Q: What surface of the target does this binder cover? The target is a lysozyme from Budviciaceae, and the design is a 72-residue minibinder.

Target sequence: MKKLTGSACIITAVLGIFWTLPGADSLRVSDDAIQLIAEFEGCRTNAYQCSAGVWTNGIGHTKGVKRGDSATTDKIARFLIEDITDAERCVMAKLNGANMPQSVLDASASLVLNVGCQAATYNRKQKRPTFLATHATQRNWRAMCNEFGGFKYAAGKVSPGLERRRAAETKLCLSGVR

Starting design: MRLVEISADDYARLKAAFGPFGHRLESRDGRYYFDPDFDPRAVDAGSPRIARFYRWFYKYDFPRILERERRR

The predicted pose of the binder on its target:
């Protein structure tokens, strides 16, 4: 892992700002999703490359990030609102989000934020929707929750970090399904 | 009313997070304390966003502070 000197941010401080910003009222996710995202993404003020080689700063923010970039606590909170909003758009548009139990919405937003909307919803190799998306369309929420574990590969190998995150997302997802 | 002793590291990060709400934190004689009797709904009744931060904090952050202190 490559990082610039002295760069961890304080997640508690970021979230203190996050919930005061105007965009926070519009989010559909519960605080459970926000905690899960913050826990697994970590927080850095200076850009670093994630395990997939993507330039990242803040709490999992990748859009427009380049080597040498830095962000203030305020900017990181604003990035987080933007990124969760974008994940929610995908969940609403492609995963039947309007019909989801809260726990399914929470876990789905976390997954989409992590792997991207295209990867979560479409299987490029098989040229069809992912099983996750198919179950979501059918309102088969338990089956959908059990598909999270399939998103655990980096460079063709199981990533233990992704495996742990998917397990936590699965647990959250199932917590509100009968 | 009982203040909870916390580490210097937890004091510093909570002070950064709470900004103008520093009354939740005390420092005396080289030791650091947090006041757990704070009602988040009393902070700003017109700001549900601040109330959400405190609900998150007491659900997810504060229990980890207590666990760290129990181990010390």
């Amino acid at each position: 892992m490559k990082k610039l000197t002295g760069s961890a941010c304080i997640i508690t401080a970021v979230l203190g700002i996050f919930w005061t910003l105007p965009g926070a009222d519009s989010l559909r996710v519960s605080d459970d999703a926000i905690q899960l995202i913050a826990e697994f993404e970590g927080c850095r003020t200076n850009a670093y490359q994630c395990s997939a080689g993507v330039w990242t700063n803040g709490i999992g923010h990748t859009k427009g990030v380049k080597r040498g970039d830095s962000a203030t606590t305020d900017k990181i909170a604003r990035f987080l609102i933007e990124d969760i909003t974008d994940a929610e758009r995908c969940v609403m548009a492609k995963l039947n989000g309007a019909n989801m139990p809260q726990s399914v919405l929470d876990a789905s937003a976390s997954l989409v934020l992590n792997v991207g909307c295209q990867a979560a919803t479409y299987n490029r190799k098989q040229k069809r929707p992912t099983f996750l998306a198919t179950h979501a369309t059918q309102r088969n929420w338990r089956a959908m929750c059990n598909e999270f574990g399939g998103f655990k590969y980096a460079a063709g190998k199981v990533s233990p970090g992704l495996e742990r995150r998917r397990a936590a997302e699965t647990k959250l997802c199932l917590s509100g399904v009968r | 009313m009982r203040l909870v002793e916390i580490s210097a590291d937890d004091y510093a990060r909570l002070k950064a997070a709470f900004g103008p709400f520093g009354h939740r934190l005390e420092s005396r004689d080289g030791r650091y304390y947090f006041d757990p009797d704070f009602d988040p709904r009393a902070v700003d009744a017109g700001s549900p966003r601040i109330a959400r931060f405190y609900r998150w904090f007491y659900k997810y952050d504060f229990p980890r502070i207590l666990e760290r202190e129990r181990r010390r």

A: It covers a mostly helical patch near the target's N-terminus. Target residues I10, T12, A13, L15, G16, W19 and T20 form a largely nonpolar face, bordered by Q35 and the acidic D25, D31, D32 and E39. The binder meets it with its first and second helices. All structures and effects described here come from computation, with none measured in an experiment.

Q: The first round makes R49M/F53S/W56E in the binder's second helix. What do those residues touch, and what happens?

A: R49 lies against target W19 and T20, hydrogen-bonds to the T20 backbone and forms a salt bridge with D25. F53 covers target T12, L15, G16 and W19, while W56 touches T12, L15 and W19 and hydrogen-bonds to Q35. The change is predicted to weaken binding, so the start remains the working design. No reliable pose emerges, plausibly because two large rings and a salt bridge disappear together.

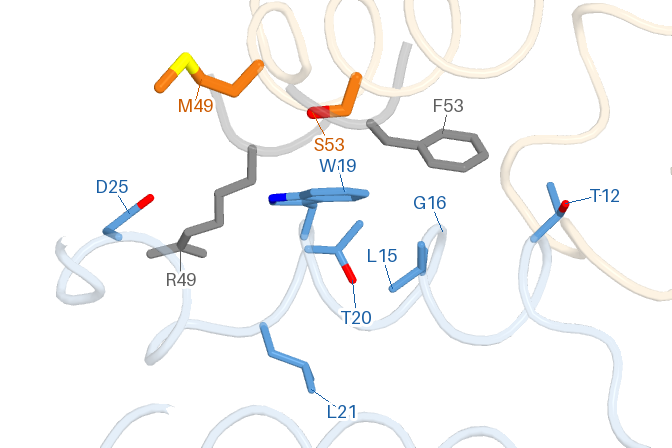
R49M/F53S near target L15, W19 and D25, with old side chains gray, new ones orange and target residues blue. Only one of the repeated predictions is pictured each time, with dashes for its possible hydrogen bonds; some don't hold up in repeat predictions, and the text doesn't count them.

Q: What about D37E/R64K/R70A?

A: R64, in the second helix, forms a salt bridge with target E39. Neither R70, further along, nor loop residue D37 has a lasting target contact. Predicted affinity increases, and this becomes the working design. K64 only grazes target Q35, and the other two stay out of contact. The E39 bridge seems dispensable, but the contacts do not explain the gain.

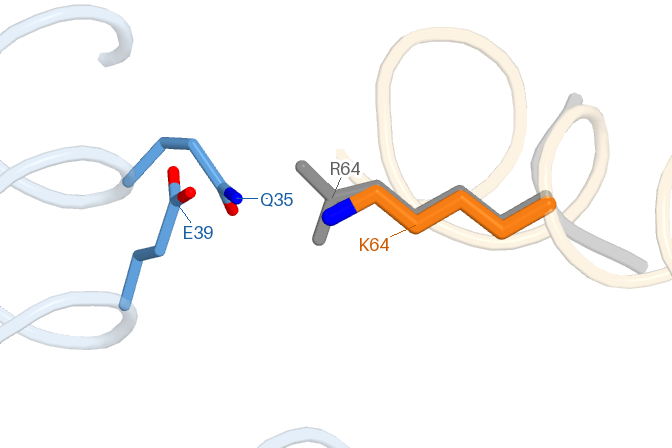
R64K beside target Q35 and E39.

Q: How does F53R/W56Y fare?

A: Both original rings rest on target T12, L15 and W19, and W56 donates a hydrogen bond to Q35. Predicted affinity is far lower, and the binder cannot be placed with confidence. Arginine would bring charge onto a nonpolar surface, and tyrosine offers less area than tryptophan, so either could be responsible.

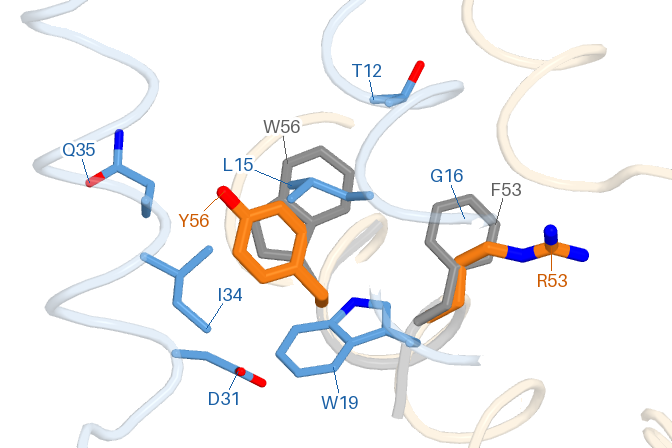
F53R/W56Y with target T12, L15, W19 and Q35.

Q: And A16H/F53Y/Y60K?

A: A16, in the first helix, brushes target I10 and A13. F53 sits over target G16, and Y60 lies against D32 and Q35, hydrogen-bonding to D32. The variant greatly underperforms in silico, with no dependable pose. Glycine lets a ring approach a helix closely, so even an added hydroxyl may fit poorly, though the other substitutions could matter as much.

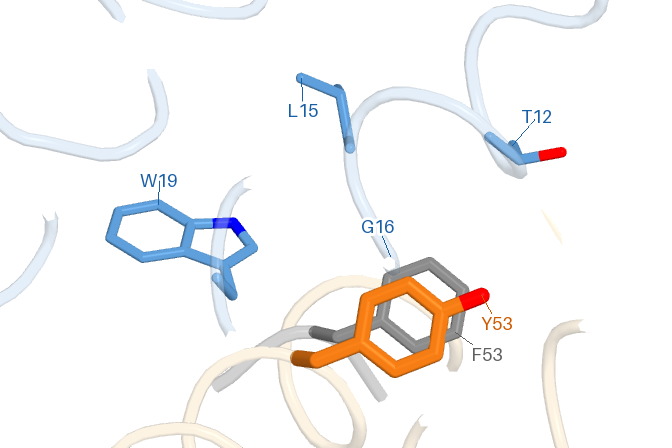
F53Y with target T12, L15, G16 and W19.

Q: What does A17S/F53N do?

A: A17, also in the first helix, nestles against target T12 and A13, adjoining the patch under F53. The pair is predicted to be strongly deleterious, and the binding mode becomes uncertain. Both substitutions put polar groups at nonpolar contacts, where they would probably shed water without finding good hydrogen-bond partners.

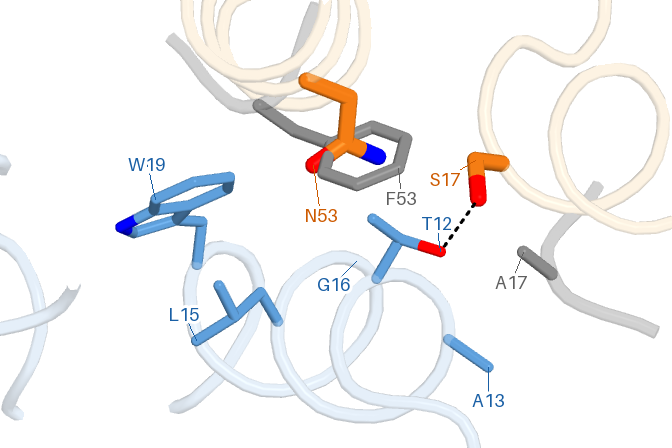
A17S/F53N with target T12, A13, G16 and W19.

Q: The next round is R13F/A17L/R52Q. How does it compare?

A: First-helix R13 touches target I10 and hydrogen-bonds to T12, which A17 also contacts. Second-helix R52 lies along target W19 and forms a salt bridge with D31. Predicted affinity decreases sharply, and no convincing complex results. Glutamine cannot keep the charge pairing, phenylalanine cannot keep the hydrogen bond, and leucine may be too bulky for alanine's place.

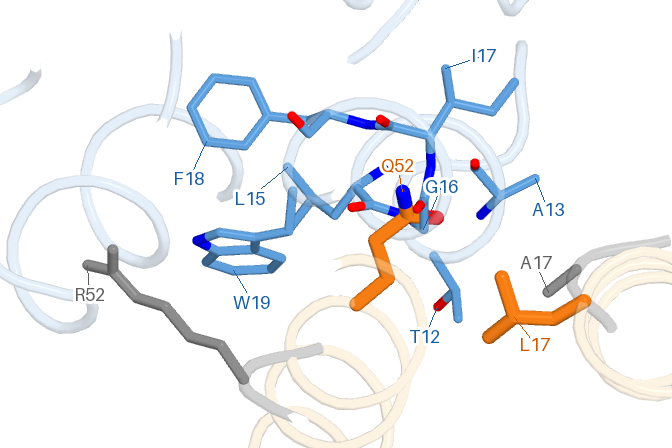
A17L/R52Q with target T12, A13 and W19.

Q: What comes of R13I/R49F/W56S?

A: Each original residue combines packing with a hydrogen bond to the target: R13 to T12, R49 to the T20 backbone and W56 to Q35. The set is predicted to weaken binding greatly. The new contacts are unresolved, but losing those bonds, the bridge to target D25 and tryptophan's broad surface is a likely cause.

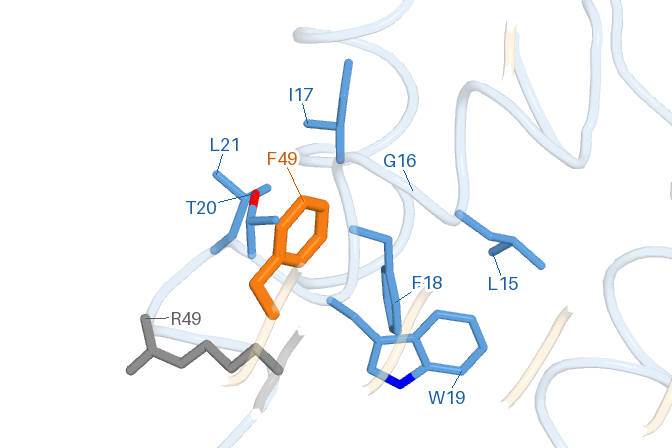
R49F near target W19, T20 and L21.

Q: And R49N/I50W/R52Q?

A: The two arginines both touch target W19 and pair with D25 and D31, respectively, while I50 has no consistent target contact. Predicted affinity is much lower, with no trustworthy pose. Removing two positive charges probably suits this acidic border poorly, and the added tryptophan could disturb the binder's own packing.

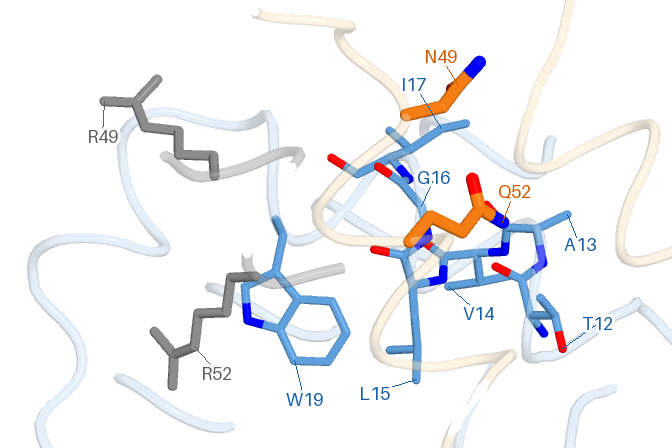
R49N/R52Q with target L15, G16 and W19.

Q: How about R49K/F53S/Y60W?

A: R49 pairs with target D25, F53 covers the patch around G16, and Y60 hydrogen-bonds to D32. This variant underperforms the working design by a wide margin in silico, and its placement is unclear. Lysine preserves the charge, so suspicion falls more on the lost ring at 53 or the lost hydroxyl at 60.

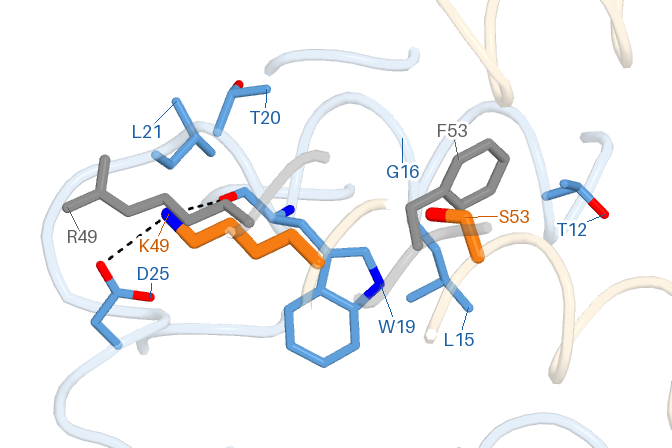
R49K/F53S with target G16, W19, T20 and D25.

Q: What happens with F53T/K64I?

A: F53 contacts target T12, L15, G16 and W19, whereas K64 only skims Q35. The change is predicted to be highly deleterious and yields no settled pose. Threonine probably cannot fill the ring's space, and both new residues are beta-branched, which tends to destabilize helices.

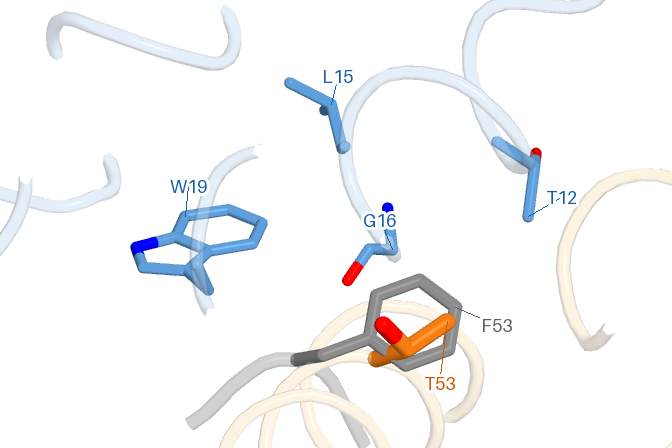
F53T with target T12, L15, G16 and W19.

Q: And with A16V/R49K?

A: A16 only just reaches target I10 and A13. R49 contacts target W19, T20 and D25, with its hydrogen bond to the T20 backbone. Predicted affinity is far higher, and both substitutions enter the working design. V16 now rests against target I10, while K49 keeps the packing and salt bridge without the backbone bond. Valine's extra methyl groups may fill a nonpolar gap, but neither substitution is tested alone. R49K also appears in a variant that fares poorly, which suggests its companions there are at fault.

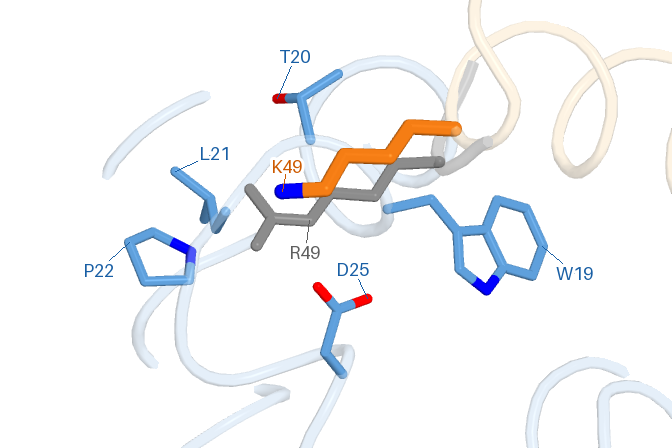
R49K with target W19, T20 and D25.

Q: What is the effect of K15R/Y33F/P36V?

A: These sit in the first helix, the third strand and a loop, and none steadily touches the target. The set is predicted to strengthen binding and is carried forward. The new residues make no lasting contact either, and R52 loses its packing against target D31 while keeping the salt bridge. Nothing in these contacts accounts for the improvement.

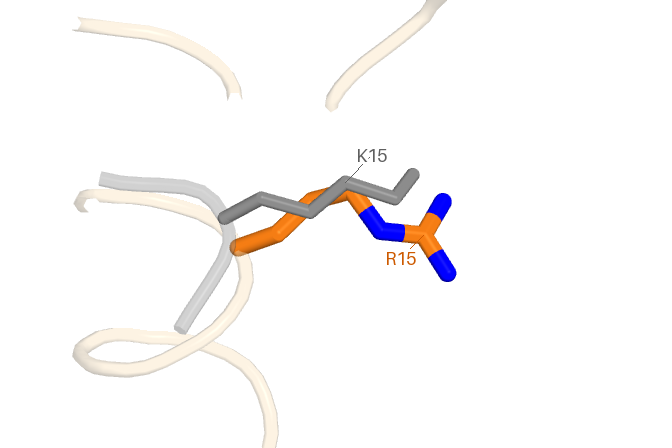
K15R, with no target residue close enough to draw.

Q: How does S27E/R71A do?

A: S27, in the second strand, and R71, near the binder's end, both lack stable target contacts. Predicted affinity decreases, so the working design stays. The replacements also lie outside the interface. A more negative binder might suit the acidic site less well, but that is conjecture.

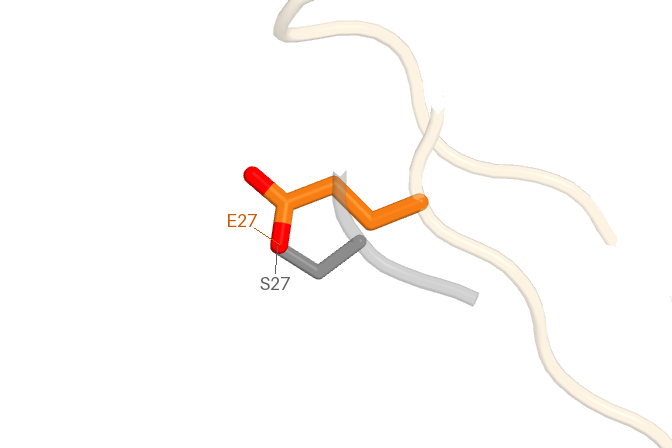
S27E, with no target residue within drawing range.

Q: What about R13P/L14I/F21Y in the first helix?

A: R13 engages target I10 and T12, L14 lightly touches T12, and F21 leans on G16. The combination is predicted to weaken binding severely, leaving no credible pose. Proline removes the side-chain hydrogen bond and may distort the helix, while tyrosine adds a polar group near a close nonpolar contact.

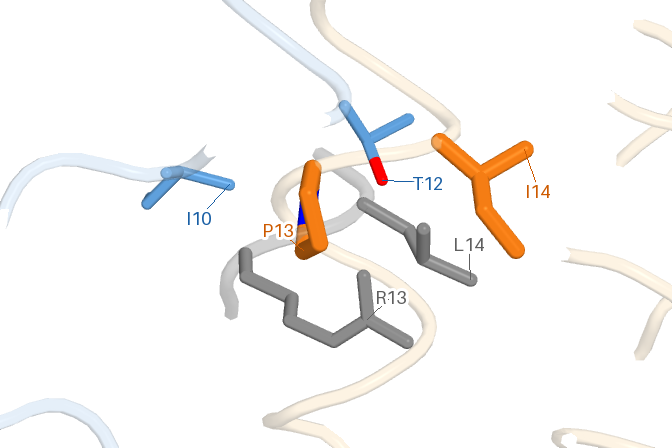
R13P/L14I beside target I10 and T12.

Q: And S27E/E69I?

A: Neither S27 nor second-helix E69 holds a target contact. The pair is predicted to be about neutral and is not kept. Both new residues stay off the target, but R13 and V16 shift their packing from target I10 toward T12, V16 also reaches A13, and R13 loses its hydrogen bond. S27E is thus tolerated in this pairing, perhaps because E69I offsets its charge.

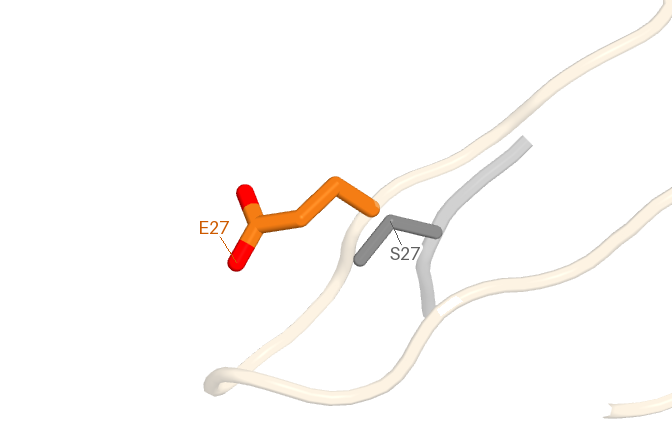
S27E, with no target residue near enough to show.

Q: What follows from F18L/R52K/K59E?

A: First-helix F18 grazes target T12. R52 lies on target W19 and pairs with D31, and K59 pairs with D32. Predicted affinity decreases steeply, and the binder has no well-defined position. Glutamate at 59 would probably repel target D32, although lysine may also be an imperfect stand-in at 52.

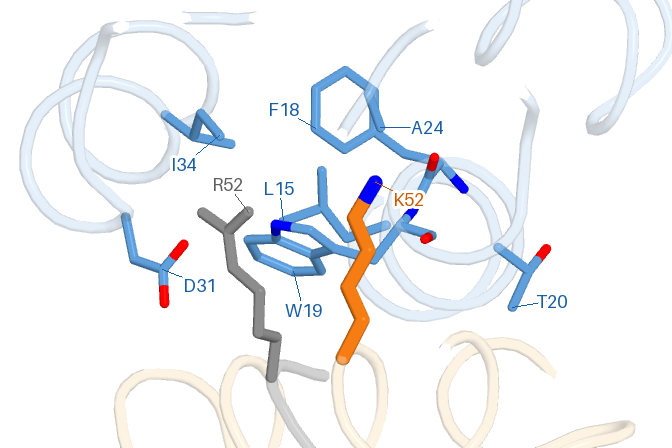
R52K with target W19 and D31.

Q: How does A12E/H23A/I50Q turn out?

A: These binder residues, in the first helix, a loop and the second helix, make no persistent target contact. The variant heavily underperforms in silico. The replacements make none either, but binder F21 loses its contact with target G16. An indirect effect is plausible, such as polar glutamine at 50 loosening the packing that positions the helices.

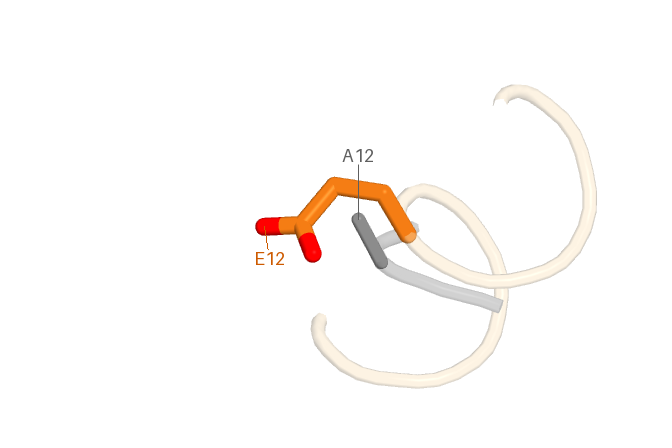
Binder substitution A12E, with no target residue close enough to appear.

Q: Which design is best overall?

A: It carries K15R/A16V/Y33F/P36V/D37E/R49K/R64K/R70A. Its predicted affinity is far higher than that of the start, and its interface is modelled with confidence.

Final design: MRLVEISADDYARLRVAFGPFGHRLESRDGRYFFDVEFDPRAVDAGSPKIARFYRWFYKYDFPKILEREARR

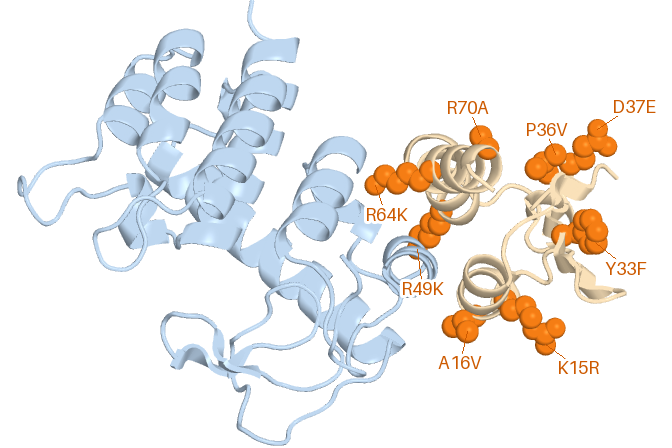
The whole final complex, with the target pale blue, the binder pale orange and side chains that differ from the start as orange spheres.

Q: So what does this target want from a binder?

A: The predictions favor an aromatic center, with F53 and W56 over target T12, L15 and W19, and F21 joining F53 at G16. Beside it they favor small nonpolar residues, V16 against target I10 and A17 against T12 and A13. Positive charges suit the acidic border, where binder K49, R52 and K59 pair with target D25, D31 and D32. Hydrogen bonds complete the interface, from R13 and D61 to target T12, W56 to Q35, and Y60 to D32.

The predictions disfavor small or polar replacements for the central rings, neutralizing or reversing those positive charges, and proline in the first helix. Every variant lacking F53 has lower predicted affinity, though each carries other substitutions, so these preferences are inferred from combinations. Positions outside the interface also deserve care, since changing them can move predicted affinity in either direction.